The starting design is a 78-residue minibinder that lays its third strand along a strand of an HMA domain-containing protein from Actinomycetota. All structures here are models, and each outcome reflects a computed assessment of the interface, not a measured affinity.

Target: MAVLQETIRVTGMRCERCVGRLAVALRGHEGLESATANLIGDVTLAWDEERTSREALLAALARAVFREASGASLVRE

Starting design: HHRRFYYRIEIIRLERGRGGKNPYVVVWIRVYVEVDGERRRHKMAVVYQDAADRSDREIIREARREAERLVREIRRRQ

Co-folded model of the target and the binder:
């Protein structure tokens, strides 16, 4: 079993209710191992690559009106 | 480099349920952060699947680690 982990930024994470809505959208998804959502807009997903995929997880998020933002963000240093 | 940074992690609730036939656990967490006297709080949730045979204590310990990762990211962005 291989568990992949990825942190993505999503649009639509505007309020504390959105954190709960994201949790509801992902709970019970076969093959998901864990998901973490926070108000910074980062979602960390861990999943079993043999039972689900990044694409399937993103589709589940899209049904809850969360979209992956571009992977690039302004870097501050 | 001398910014004062304090944090506290509060486990609000752990709930167990099923999505169809897939058991899950959701841990709701509040993270409190104070930077140079300015206080902020962040709500987060951690979802665990296929965790029916994992104890609450084990799950909460993992969820705290996730919350500590959020704290580190907040600190990094300061």
């Amino acid at each position: 079993m291989a568990v992949l982990q990825e942190t993505i930024r999503v649009t639509g994470m505007r309020c504390e209710r959105c954190v709960g809505r994201l949790a509801v959208a992902l709970r019970g998804h076969e093959g998901l191992e864990s998901a973490t959502a926070n108000l910074i807009g980062d979602v960390t997903l861990a999943w079993d690559e043999e039972r689900t995929s990044r694409e399937a997880l993103l589709a589940a998020l899209a049904r809850a009106v969360f979209r992956e933002a571009s992977g690039a963000s302004l870097v501050r240093e | 480099h001398h910014r004062r940074f304090y944090y506290r992690i509060e486990i609000i609730r752990l709930e167990r349920g099923r999505g169809g036939k897939n058991p899950y656990v959701v841990v709701w967490i509040r993270v409190y952060v104070e930077v140079d006297g300015e206080r902020r709080r962040h709500k987060m949730a951690v979802v665990y699947q296929d965790a029916a045979d994992r104890s609450d204590r084990e799950i909460i310990r993992e969820a705290r680690r996730e919350a500590e990762r959020l704290v580190r990211e907040i600190r990094r962005r300061q």

Binder A45, V47 and Q49 pair backbone to backbone with target A37, A35 and E33. On the binder's second strand, N22, Y24 and V26 meet the target loop around R27 and G28, while L70 in the binder's helix rests on target N38 and I40. Each mutant is compared with the parent, the best design so far.

Swapping M to A at position 44 and Y to K at position 48 leaves predicted affinity about the same. Both third-strand positions keep their target partners, N38 and S34 respectively, which suggests some tolerance in these side chains. The parent stays.

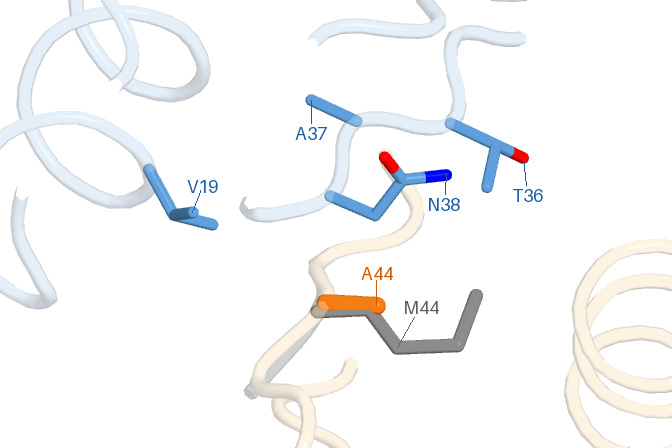
M to A at position 44, with the old side chain gray, the new one orange, and target V19, T36, A37 and N38 blue. Each close-up shows one of several predicted models, with close polar atoms joined by dashes; the text counts only contacts that most of the models share.

A to W at position 45 is predicted to weaken binding. The alanine sits in the paired strand, hydrogen-bonded to the backbone of target A37. The mutant cannot be placed reliably, so I can only infer that the bulky indole crowds the pairing. Alanine stays.

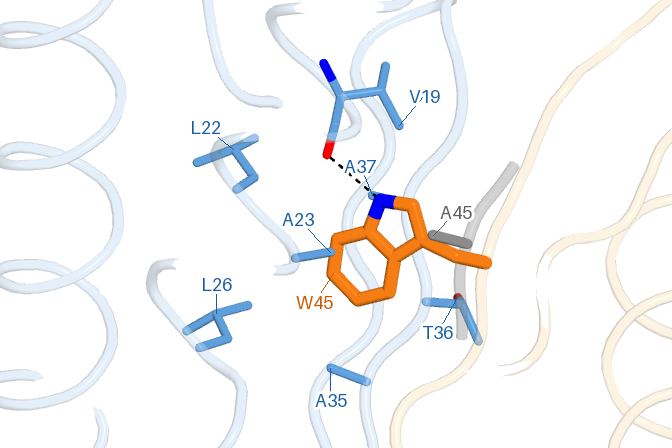
A to W at position 45, with target V19, L22, A23 and A37.

With K to N at position 43 and I to M at position 74, predicted affinity falls. In the parent, K43 lies against target E16, and I74 in the helix grazes target I40. The mutant's pose is uncertain and neither swap can be blamed alone; both are dropped.

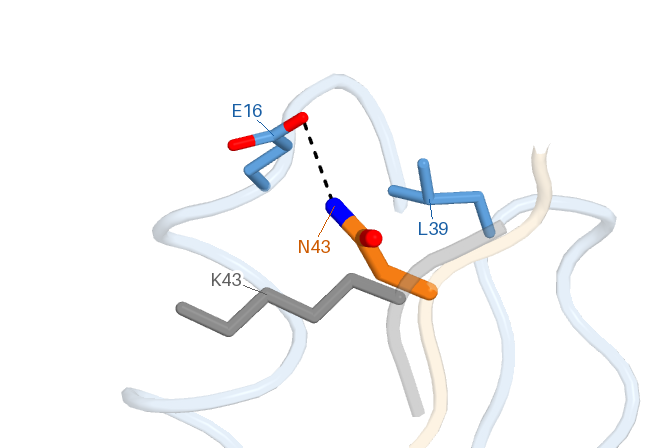
K to N at position 43, with target E16 and L39.

N to Y at position 22 with E to Y at position 66 is predicted to impair binding. Binder N22 hydrogen-bonds to the backbone of target G28, whereas binder E66 hardly reaches target T36. Losing the small amide is a plausible cause, but there is no dependable pose to check. Neither swap is kept.

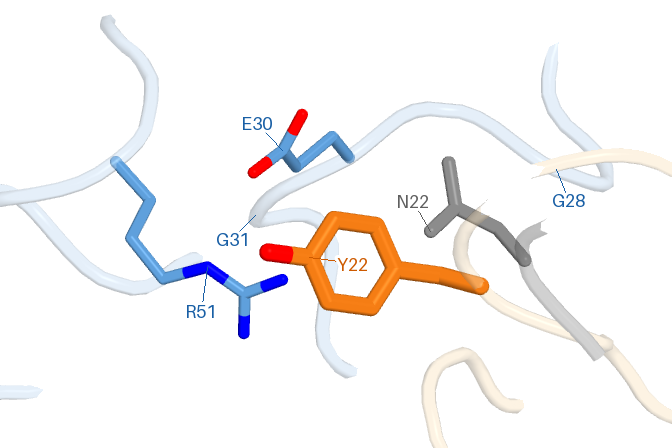
N to Y at position 22, overlaid on the parent's pose, with target G28 and E30.

Q to M at position 49 and E to W at position 66 make predicted affinity fall sharply. From its loop, binder Q49 hydrogen-bonds to the backbone of target G28 and H29, which a methionine side chain cannot reproduce. That may be the cost, although the tryptophan could contribute and the mutant's placement is unresolved. The parent stands.

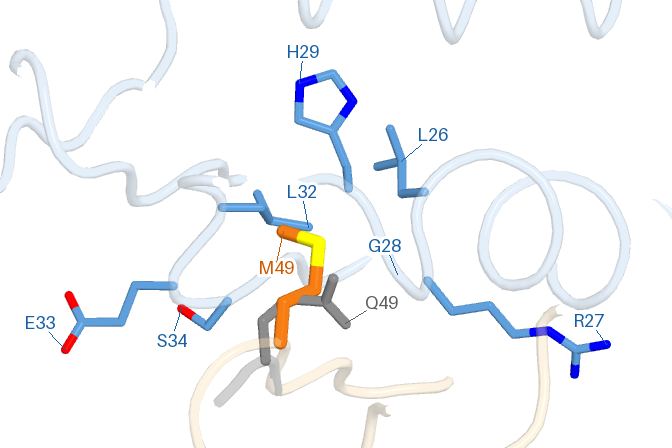
Q to M at position 49, overlaid on the parent's pose, with target G28, H29, L32 and E33.

V to P at position 47 is predicted to weaken binding greatly. The valine nestles against target A23 and R27 and pairs with the backbone of A35. No trustworthy pose emerges, but proline lacks an amide hydrogen and fits strands poorly, so it probably disrupts the pairing. It is discarded.

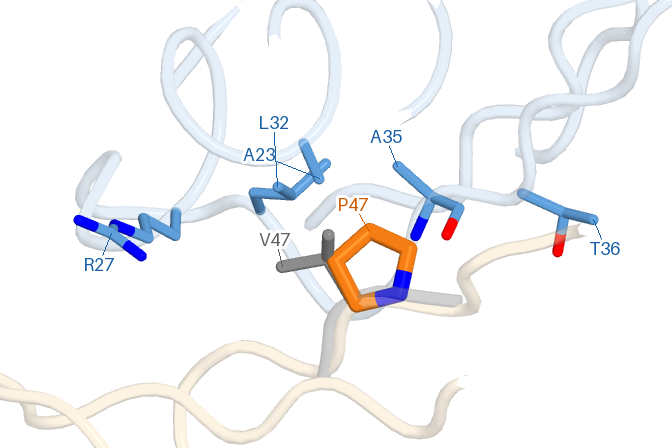
V to P at position 47, overlaid on the parent's pose, with target A23, R27 and A35.

G to E at position 19 with K to A at position 43 is predicted to improve binding. Binder A43 keeps the contact with target E16 and adds V19 and L39, while binder E19 only brushes target R27 and G28. A methyl group may settle better among these hydrophobic neighbours than lysine does, though the swaps are not separated. This mutant becomes the parent.

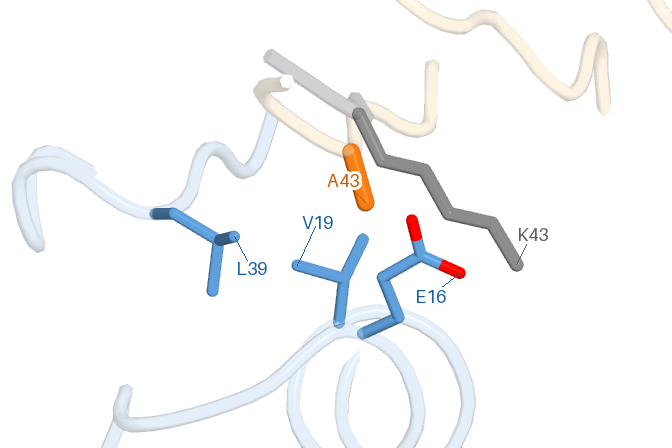
K to A at position 43, with target E16, V19 and L39.

After K to H at position 21, predicted affinity is essentially unchanged. Neither side chain on this binder loop holds a consistent target contact. The salt bridge from binder R77 to target D42 disappears without evident cost. The swap is not kept.

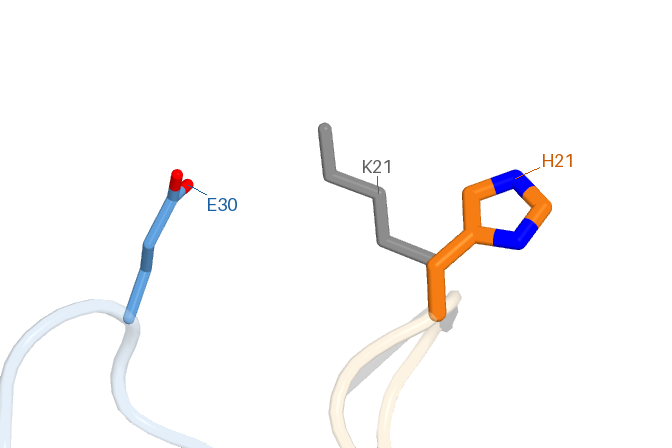
K to H at position 21, with target E30.

V to I at position 47 is predicted to strengthen binding. Isoleucine preserves the backbone pairing and the contacts with target A23 and R27, and now also presses against L26 and A35. Its extra carbon seems to fill space between the target's helix and strand, while its branched shape still suits a strand. It carries forward.

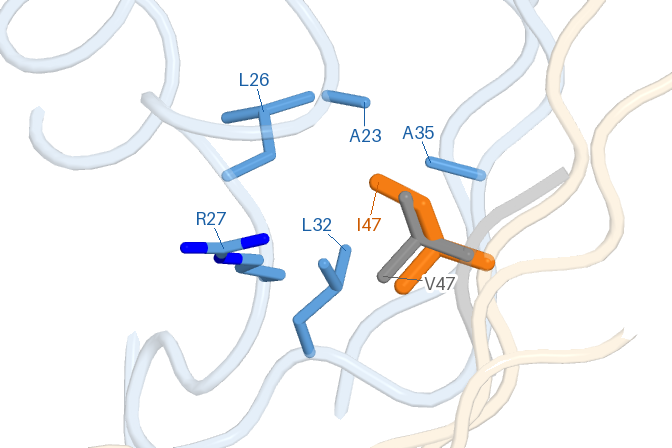
V to I at position 47, with target A23, L26, R27 and A35.

With D to N at position 50, predicted affinity rises. Binder D50 forms a salt bridge with target R51 in the starting model, but in the current parent it sits near the acidic target E33. The neutral asparagine just skims target L32, so relief of charge repulsion is the likely benefit. The swap joins the parent.

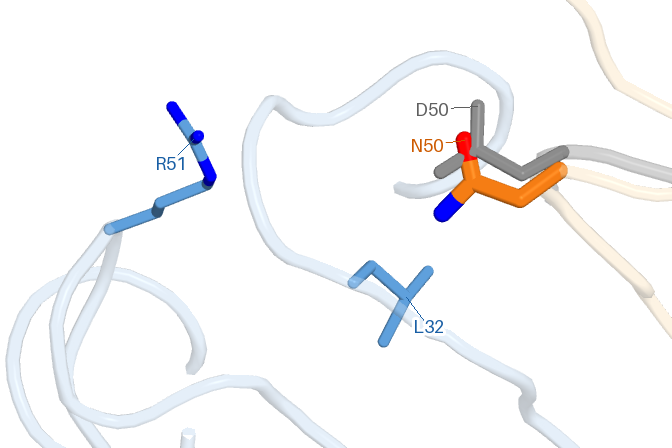
D to N at position 50, with target L32 and R51.

N to R at position 22 is predicted to impair binding. Arginine gains a salt bridge with target E30 but gives up the asparagine's hydrogen bonds to E30 and the G28 backbone. As the earlier tyrosine also hints, this target loop seems to prefer a short, well-placed amide. Asparagine remains.

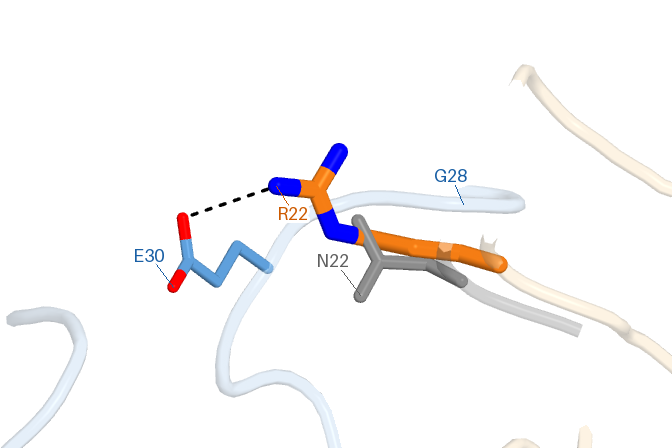
N to R at position 22, with target G28 and E30.

For I to H at position 47 with L to Y at position 70, predicted affinity falls steeply. The new side chains hydrogen-bond to the backbone of target R27 and L39 respectively. However, binder positions 47 and 28 lose touch with target A23, and binder V26 with target R27. The added bonds apparently fail to repay the lost packing, though either swap could be responsible. Both are dropped.

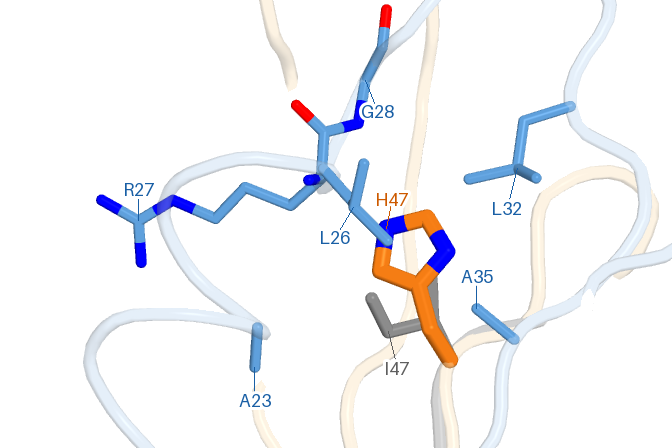
I to H at position 47, with target A23, L26, R27 and A35.

Y to E at position 24 with A to M at position 45 is predicted to weaken binding severely. Binder E24 trades the tyrosine's hydrogen bond to target R27 for a salt bridge, while binder E15 loses its own bridge to that arginine. Binder M45 keeps the strand pairing and reaches target V19, L22 and A23. The missing ring or the added bulk may outweigh these new contacts. The parent is retained.

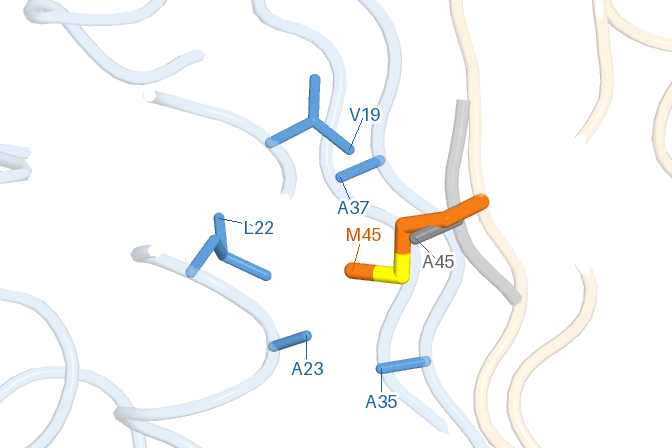
A to M at position 45, with target V19, L22, A23 and A37.

H to Y at position 42 with V to A at position 46 is predicted to improve binding. Where histidine scarcely reaches target L39, tyrosine lies against both L39 and I40. Binder position 46 stays marginal, and binder E66 gains contact with target T36. Covering the hydrophobic loop is the most visible explanation, but the credit belongs to the pair, and both carry forward.

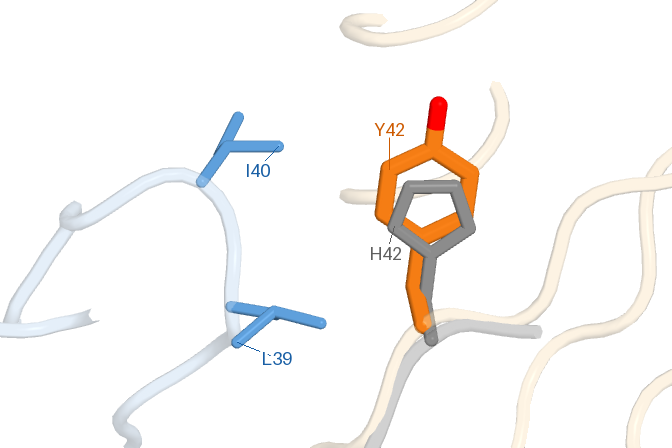
H to Y at position 42, with target L39 and I40.

R to M at position 77 makes little difference to predicted affinity. It removes a positive charge near target R9 and leaves only a glancing contact with target I40, so this end of the binder's helix seems to matter little. The parent stays.

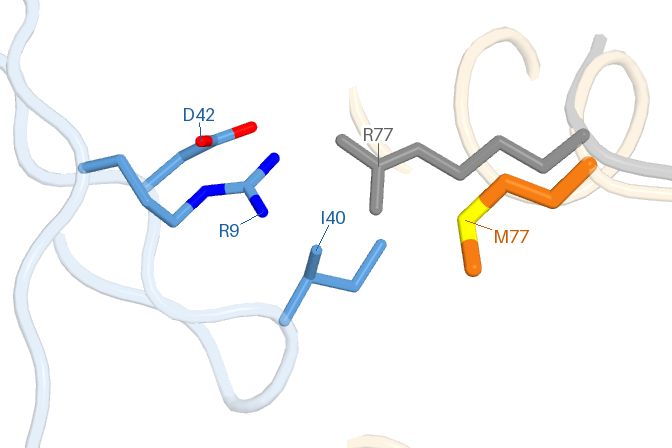
R to M at position 77, with target R9, I40 and D42.

With Y to L at position 24 and R to K at position 77, predicted affinity falls a long way. Leucine cannot make the tyrosine's hydrogen bond to target R27, whereas lysine conserves the charge at a position that tolerates methionine. I therefore suspect position 24, although the mutant has no reliable pose. Neither swap is kept.

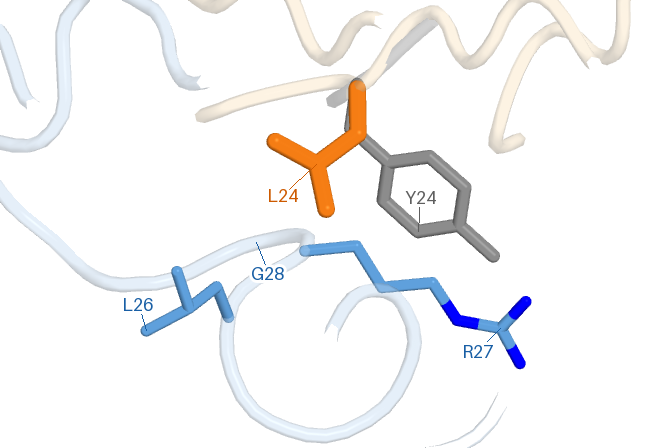
Y to L at position 24, overlaid on the parent's pose, with target L26, R27 and G28.

The best design overall differs from the start by carrying E19, Y42, A43, A46, I47 and N50. It is predicted to bind far more strongly, and its interface is modelled with confidence.

Final design: HHRRFYYRIEIIRLERGREGKNPYVVVWIRVYVEVDGERRRYAMAAIYQNAADRSDREIIREARREAERLVREIRRRQ

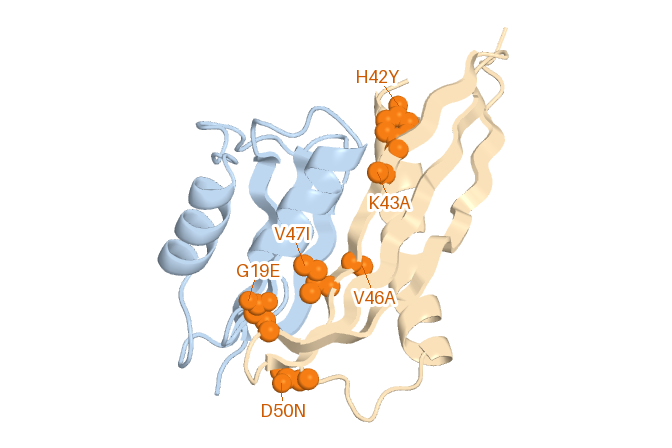
The whole final complex, with the target pale blue, the binder pale orange, and side chains that differ from the start as orange spheres.

Against this target, the predictions favor a binder whose positions 43, 45, 47 and 49 pair with the target backbone from L39 to E33. They favor alanine at binder positions 43 and 45, and a branched hydrophobic residue at 47, with isoleucine the best tried. The target loop from R27 to E30 appears to want the hydrogen bonds of binder N22, Y24 and Q49. Target L39 and I40 suit hydrophobic cover such as binder Y42 and L70, and binder position 50 does better as a neutral amide near target E33.

The clearest things to avoid in the binder are proline at 47, tryptophan at 45 and arginine at 22. Paired swaps also caution against replacing Y24 or Q49, or putting a polar ring at 47. In these models, a new salt bridge or hydrogen bond is a poor trade when existing packing or hydrogen bonds are lost with it.